Designing a nanobody against bacterial ribosomal protein bS16

How can a binder grip a surface where greasy side chains lie among charged and polar ones? This site on bS16, a protein of the small ribosomal subunit, is mostly helical and mixes valine and isoleucine with lysine, arginine and serine. A nanobody must cover the nonpolar parts without leaving buried polar groups unpartnered.

Target sequence: MLVKIRLMRIGSKKNPFYRIVATDSRSPRDGKFLEILGHYDPRKKPHHVEINTDRVKDWISKGAQPTVRVGRLISELN

Starting nanobody: QVQLVESGGGSVQAGGSLRLSCAASGKDLFFMTMGWFRQAPGKEREGVAALNALFNLTYYADSVKGRFTVSLDNAKNTVYLQMNSLKPEDTALYYCAAGRLNRRRPLRPESYEYWGQGTQVTVSA

Predicted structure:
């Protein structure tokens, strides 16, 4: 099982809000996720990002692969 | 702010090994790009090795591939450079650097925001 760390949209196109989730790469985009790792609210100024860093590290240690978009989001935290 | 403290430099004979350490405080290196650089007298600072732990990516200059290994001890927030089969041309002041995640130019010094003081490595023939 290949695990991805990706964004899952739970808002709408005009009012977006995201969860950061660990998920099976073969799961449908709207399917079940394995764990919620944080959230991203682009509607706030500045954009609000919360990440459970310990849980992210644990998933990475087990072979999870973050998407490029998650990587960009993390790079903007500073 | 991030503070970086290098250690582990010294003098060795050609063919020997050294391990450099770079302990960090202030930010979690797991979510940054880490680099090792070196500068010999009269030369420009050059990238030696880099690590992006989030994506599990490592990068090496051609001159050190197969001899040097970069790694992160996440628990200690410390990056290492294991240097094996050392040559006189490896003699330089070695710097640890940290910056925002960067997958495009990790061996370029302009990609890095924070720098250590440097630790001297001298390799005699």
């Amino acid at each position: 099982m290949l695990v991805k760390i990706r964004l899952m949209r739970i808002g709408s196109k005009k009012n977006p809000f995201y969860r950061i989730v660990a998920t099976d790469s073969r799961s449908p985009r709207d399917g079940k996720f394995l764990e919620i790792l944080g959230h991203y609210d682009p509607r706030k100024k500045p954009h609000h990002v919360e990440i459970n860093t310990d849980r992210v590290k644990d998933w990475i240690s087990k072979g999870a692969q973050p998407t490029v978009r998650v990587g960009r989001l993390i790079s903007e935290l500073n | 702010q991030v503070q970086l403290v290098e250690s582990g430099g010294g003098s060795v004979q050609a063919g020997g090994s050294l391990r450099l350490s770079c302990a960090a405080s202030g930010k979690d290196l797991f979510f940054m790009t880490m680099g090792w650089f070196r500068q010999a007298p009269g030369k420009e600072r050059e990238g030696v090795a880099a690590l992006n732990a989030l994506f599990n990516l490592t990068y090496y200059a051609d001159s050190v591939k197969g001899r040097f290994t970069v790694s992160l001890d996440n628990a200690k927030n410390t990056v290492y450079l294991q240097m094996n089969s050392l040559k006189p041309e490896d003699t330089a002041l070695y710097y640890c650097a940290a910056g925002r995640l960067n997958r495009r130019r990790p061996l370029r010094p302009e990609s890095y925001e924070y720098w250590g003081q440097g630790t001297q490595v001298t390799v005699s023939a």

Every structure and binding outcome here is a computational prediction, not an experimental measurement. Residues are numbered sequentially along each chain, not by an antibody scheme.

The binder starts with Phe30 and Phe31 of its first binding loop, CDR1, against the target helix carrying Lys57. That lysine also pairs with binder Asp28 and framework Asn74. Leu54 and Phe55 of CDR2 lie on target Pro66, while CDR3 reaches target Ser75. Each mutant is made from the best design so far and compared with it.

1. What does N102D, in CDR3, do? The mutant ranks about the same and is not kept. Neither asparagine nor aspartate makes steady contact with the target, so the new charge appears to have no partner.

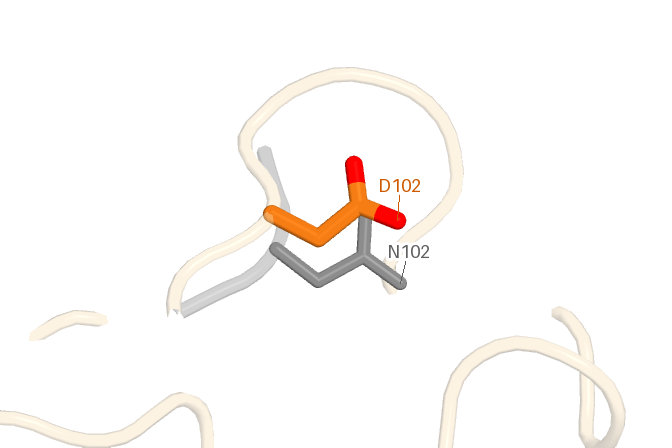
N102D, with no target residue close enough to draw; close-ups show the old side chain in gray, the new one in orange and target residues in blue. These views use one predicted model apiece and draw its polar contacts as dashes; the text goes by what most predictions agree on, which may be fewer bonds.

2. How does F31Y fare in CDR1? It ranks worse. The ring keeps target Thr53, Lys57 and Ile74 but trades Val56 for Asn78, and binder Asn74 loses its hydrogen bond to Lys57. The added hydroxyl may suit this partly nonpolar spot poorly.

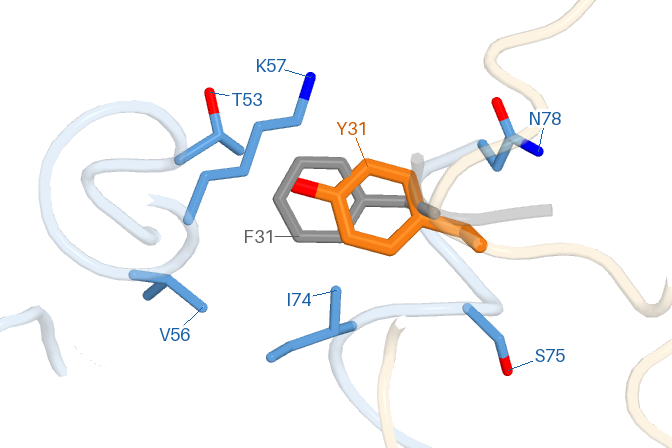
F31Y beside target Thr53, Val56, Lys57, Ile74 and Asn78.

3. What comes of shortening a CDR3 side chain with L101V? The mutant scores level, so leucine stays. Both residues rest against target Ser75, a contact that apparently does not need the extra carbon.

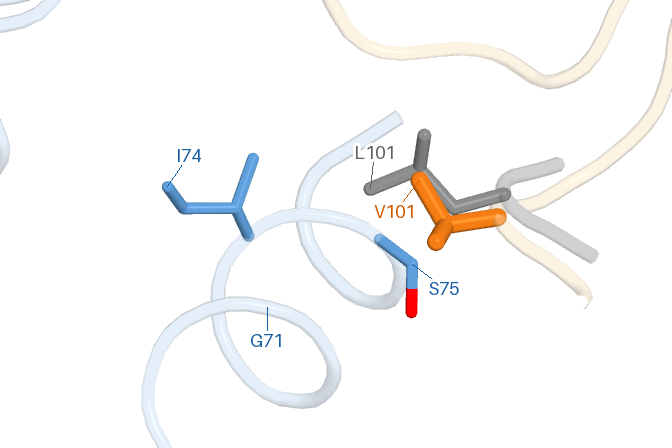
L101V beside target Gly71, Ile74 and Ser75.

4. What if F30L, L54P, F55N and R103Y are made together? The mutant ranks far worse, and the model cannot place it reliably. Binder residues that covered target Lys57, Ile60, Pro66, Gly71 and Ile74 all change. Lost nonpolar surface is a plausible cause, but no single substitution can be blamed.

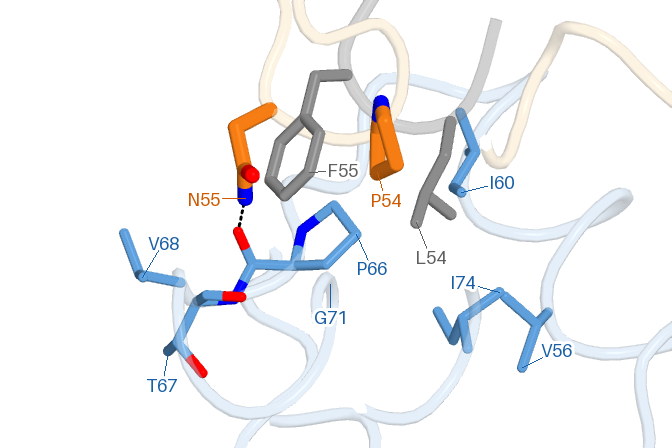
F55N and L54P near target Ile60, Pro66, Gly71 and Ile74.

5. What happens with F30D in CDR1? By the model, it is far less likely to bind, and no dependable pose emerges. Phe30 lay against target Lys57 and Ile60. Aspartate might seem a natural partner for lysine, but it probably cannot replace a ring covering isoleucine and the lysine's hydrocarbon stem.

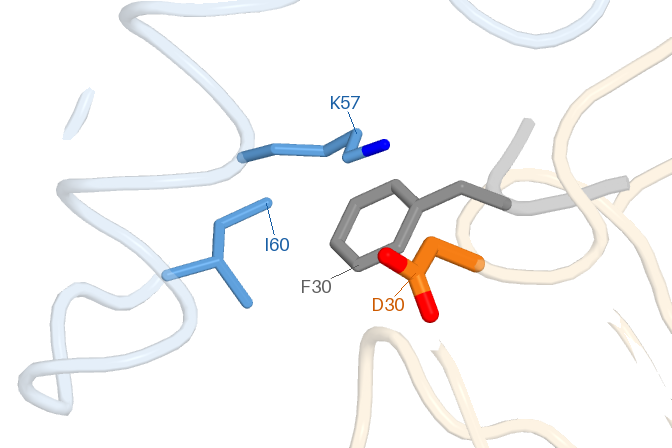
F30D beside target Lys57 and Ile60.

6. How does CDR2 take F55W? The modelled interface improves, making this the best design so far. Tryptophan keeps the packing against target Pro66 and Gly71 and adds a hydrogen bond to the Pro66 backbone. Its ring NH, which phenylalanine lacks, may explain the gain.

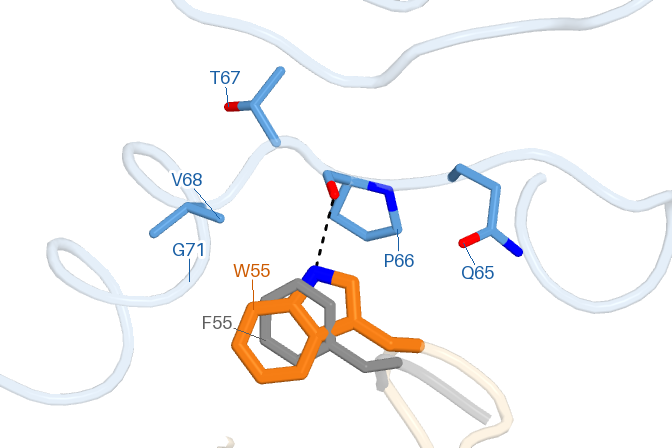
F55W near target Pro66, Val68 and Gly71.

7. What about L54R next door? This mutant scores far below the Trp55 design and has no trustworthy pose. Leu54 sat among target Ile60, Pro66 and Ile74, where burying a long, charged side chain is likely to be costly.

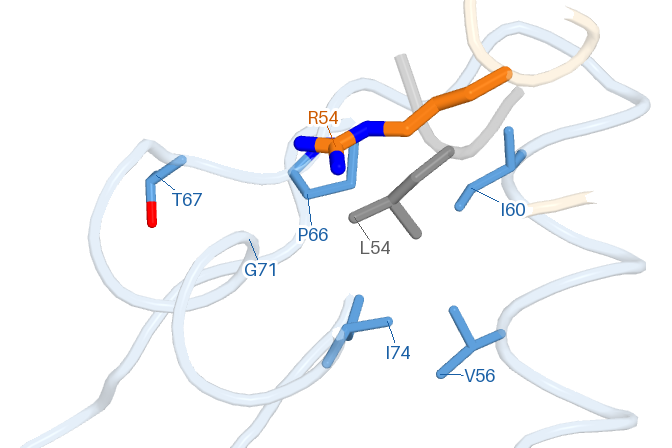
L54R near target Val56, Ile60, Pro66 and Ile74.

8. What follows from R103G in CDR3? The mutant ranks worse. Arg103 only grazed target Val68, and glycine makes no steady contact, but binder Leu101 also loses target Gly71. Glycine's flexibility may loosen the loop.

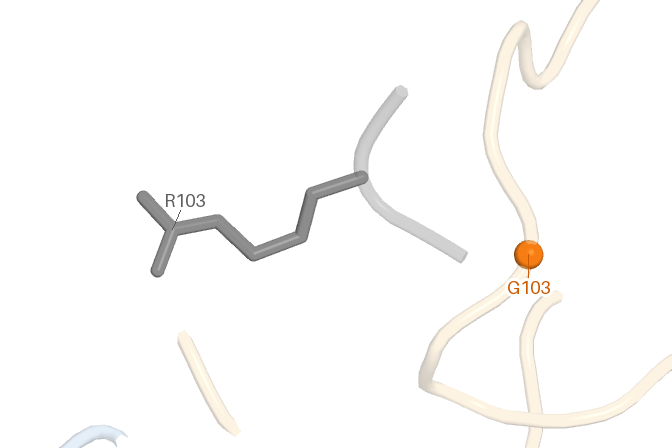
R103G, with the old binder laid onto the new pose and no target residue close enough to draw.

9. What does A53M do in CDR2? The ranking hardly moves, and alanine stays. Both side chains merely brush target Ile60, so the extra length seems to find nothing to fill.

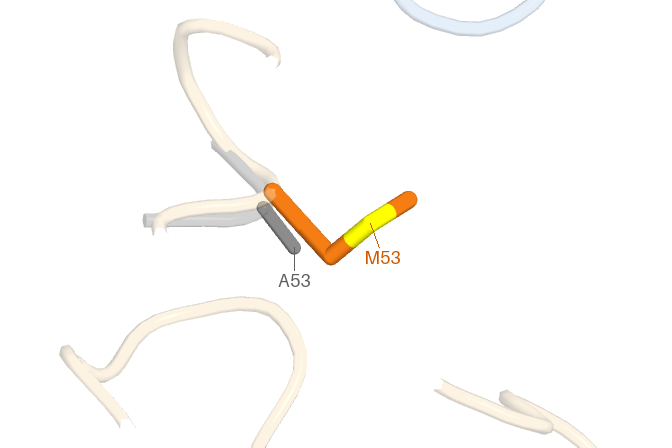
A53M, with no target residue close enough to draw.

10. How does N102D fare now that Trp55 is present? Again it scores about level and is set aside. The position still has no lasting contact with the target.

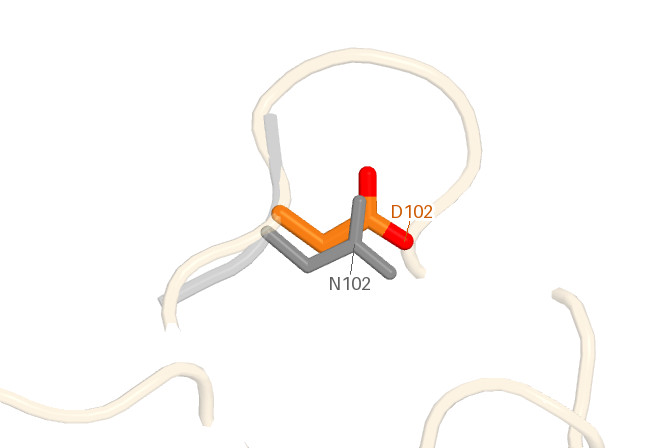
N102D, with no target residue near enough to show.

11. What do F30D, A53V, L54Y and W55V yield together? The mutant ranks far worse, with no reliable pose. It gives up the rings that covered target Ile60 and Pro66. F30D was damaging alone in an earlier design, so this says little about the other substitutions.

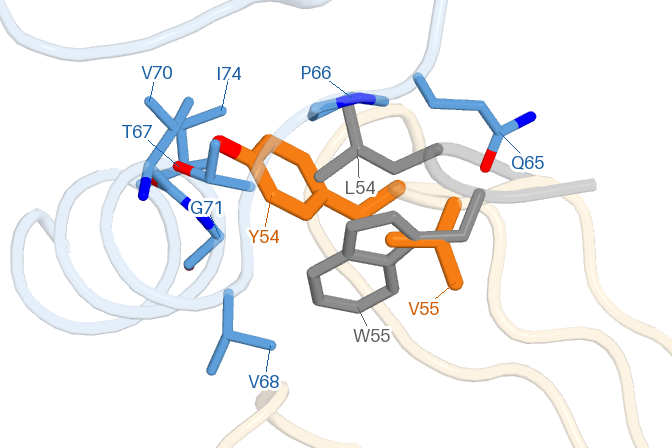
L54Y and W55V near target Pro66, Val70, Gly71 and Ile74, with the mutant laid onto the earlier design's pose.

12. And D28E, F30S, F31W and L54H? The model finds this mutant far less likely to bind and cannot settle its position. The substitutions alter the salt-bridge partner of target Lys57 and the side chains covering Thr53, Ile60 and Ile74. Greater polarity or crowding could be responsible, but the effects cannot be separated.

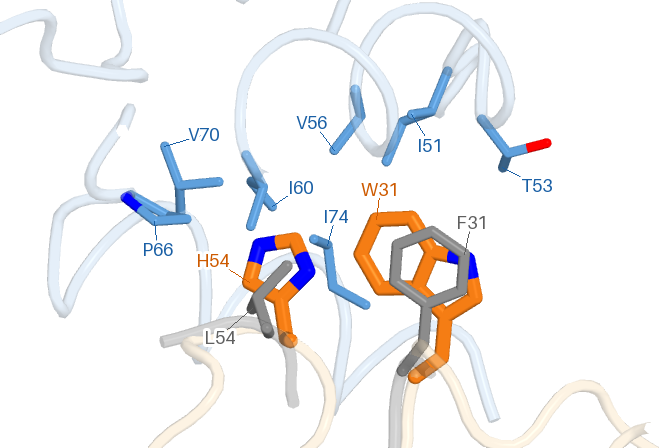
F31W and L54H near target Thr53, Val56, Ile60 and Ile74, with the mutant laid onto the earlier design's pose.

13. Where does F30Y rank? It comes out about even and is not kept. Tyrosine lies against target Lys57 and Ile60 just as phenylalanine does, suggesting that the ring matters here and a hydroxyl is tolerated.

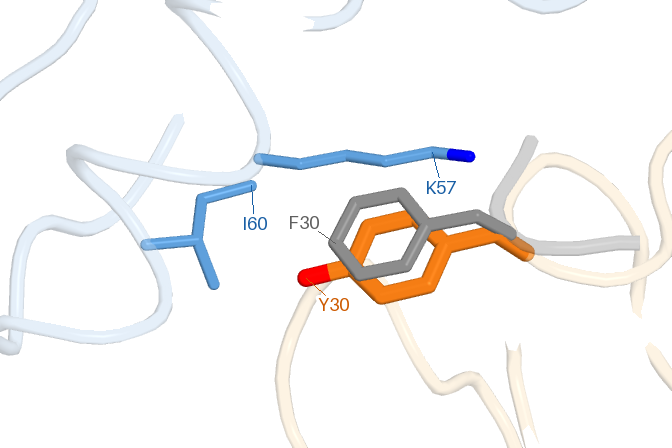
F30Y beside target Lys57 and Ile60.

14. What is the effect of L101Q? The modelled interface deteriorates. In the Trp55 design, Leu101 touches target Gly71, Ile74 and Ser75, whereas glutamine keeps only Ser75. Binder Trp55 also loses its hydrogen bond to target Pro66. A polar amide seems a poor replacement for hydrocarbon here.

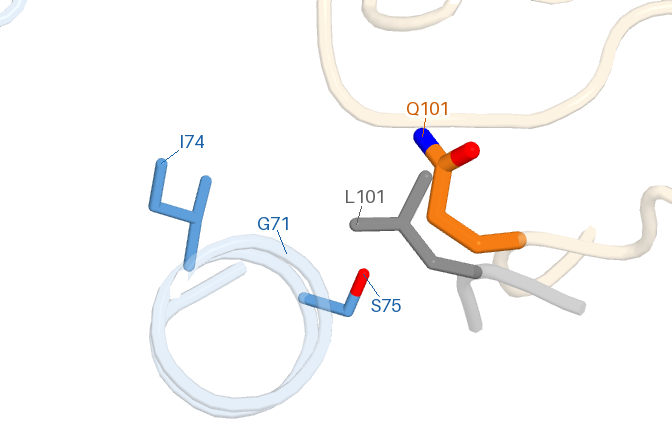
L101Q beside target Gly71, Ile74 and Ser75.

15. How does L101V fare alongside Trp55? It scores above the best design so far and replaces it. Valine leaves target Gly71 and Ile74, meets Arg72 and hydrogen-bonds to Ser75 through the backbone. Binder Phe31 gains a backbone hydrogen bond to Ser75 too, while binder Leu54 shifts from target Ile60 and Ile74 toward Gly71. The smaller side chain may let the loops settle differently. Since it made no difference earlier, its value appears to depend on context.

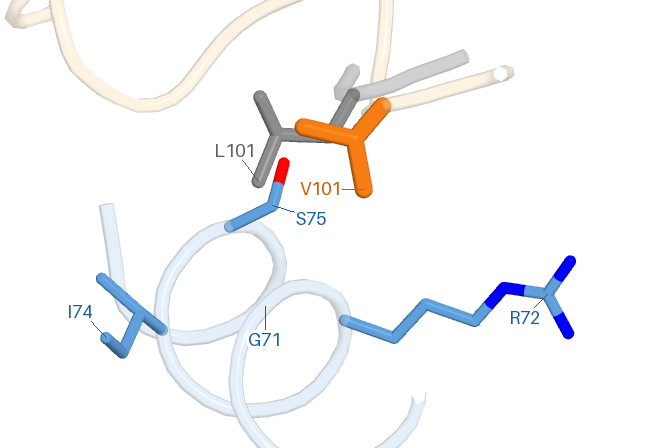
L101V beside target Gly71, Arg72, Ile74 and Ser75.

16. What does F30K do? The mutant ranks far worse. The new lysine loses target Lys57 and only skims Ile60. Binder Phe31 also leaves target Thr53, and binder Asn74 loses its hydrogen bond to Lys57. Like charges may repel, but aspartate also fared badly here, so the missing ring is the likelier shared cause.

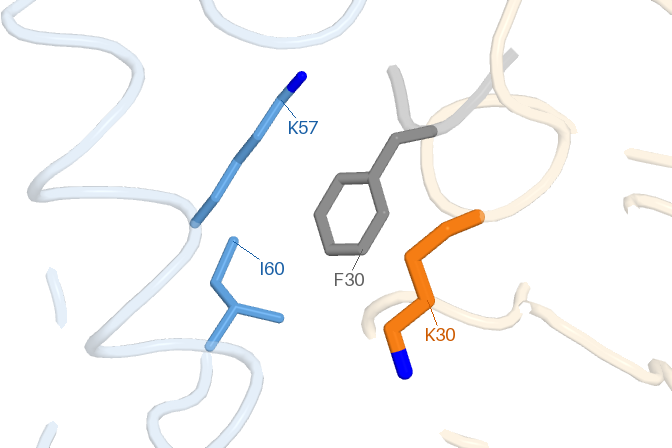
F30K beside target Lys57 and Ile60.

17. What about K27H in CDR1? It scores far below the best design so far. Histidine still touches Asn78, the target's last residue, but loses the hydrogen bond Lys27 made to its backbone. Binder Asp28 and Phe31 lose backbone hydrogen bonds to target Asn78 and Ser75, respectively. Lysine's reach and charge may help anchor the loop at the target's C-terminus.

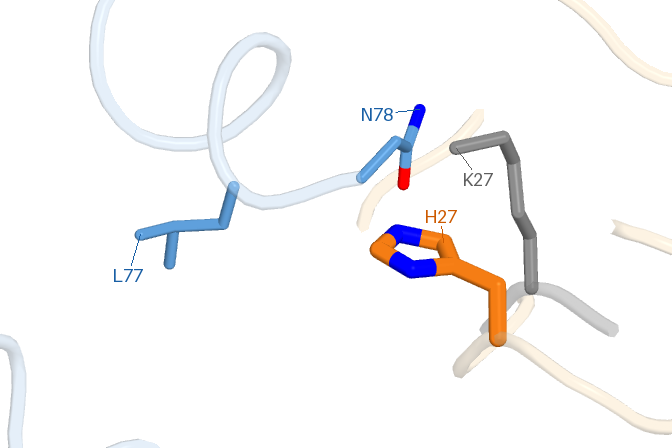
K27H beside target Leu77 and Asn78.

18. What results from combining N52K, L54F, W55F and N102D? The mutant ranks better and becomes the best design so far. Leu54 had been touching target Pro66 and Gly71, and Phe54 extends this to Val56, Ile60, Val70 and Ile74. Phe55 gives up tryptophan's hydrogen bond but adds target Val68. Position 102, previously unengaged, now meets target Arg72 and hydrogen-bonds to Ser75, while position 52 still makes no steady contact. Fuller nonpolar packing and the new polar contacts plausibly outweigh the lost hydrogen bonds, including those from the backbones of binder Asp28 and Phe31. No substitution can be credited alone.

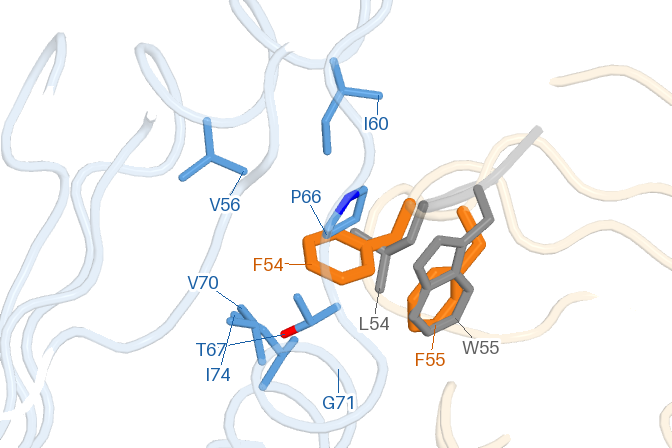
L54F and W55F near target Val56, Ile60, Pro66, Val70, Gly71 and Ile74.

19. How do K27R, F30Y, F55M and D102E fare together? The mutant ranks far worse, and its pose is uncertain. The replaced residues contacted target Asn78, Lys57, Pro66 and Ser75, among others. F30Y was tolerated earlier, so changed reach at binder positions 27 and 102 or the lost ring at 55 may matter more, though none is tested separately.

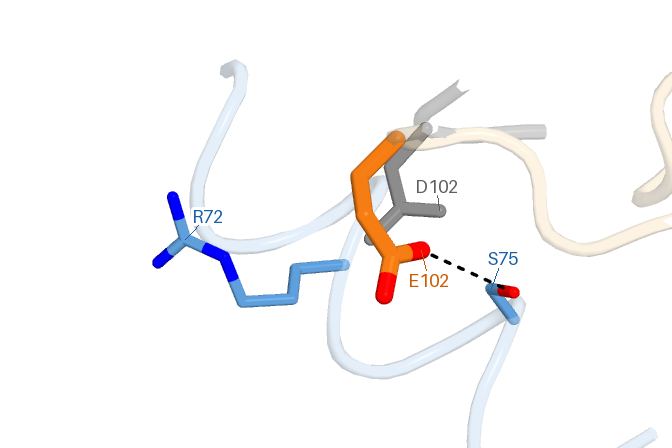
D102E beside target Arg72 and Ser75.

The best design overall is mutant 18, which carries N52K, L54F, L101V and N102D, with position 55 back to phenylalanine. It ranks far better than the start, and its predicted interface is confident.

Final nanobody: QVQLVESGGGSVQAGGSLRLSCAASGKDLFFMTMGWFRQAPGKEREGVAALKAFFNLTYYADSVKGRFTVSLDNAKNTVYLQMNSLKPEDTALYYCAAGRVDRRRPLRPESYEYWGQGTQVTVSA

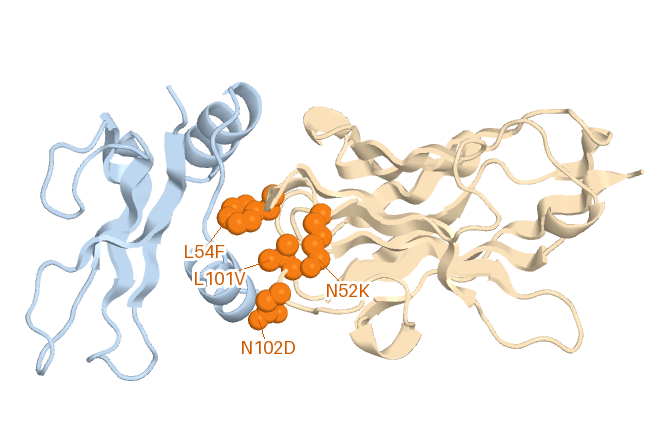
The final complex, with the target in pale blue, the binder in pale orange and side chains that differ from the start as orange spheres.

So what does this target want? The predictions favor an aromatic core on the binder: phenylalanine or tyrosine at 30 over target Lys57 and Ile60, phenylalanine at 31 against Val56 and Ile74, and a ring at 55 on Pro66. Position 54 suits a nonpolar side chain, with phenylalanine covering the most ground in the best combination.

Around that core, the predictions favor binder Lys27 at the target's C-terminus, Asp28 and Asn74 paired with target Lys57, and a compact Val101 by target Ser75. Binder Asp102 joins in only in the final combination. The model argues against either charge at binder position 30, arginine at 54, tyrosine at 31, histidine at 27, glutamine at 101 and glycine at 103.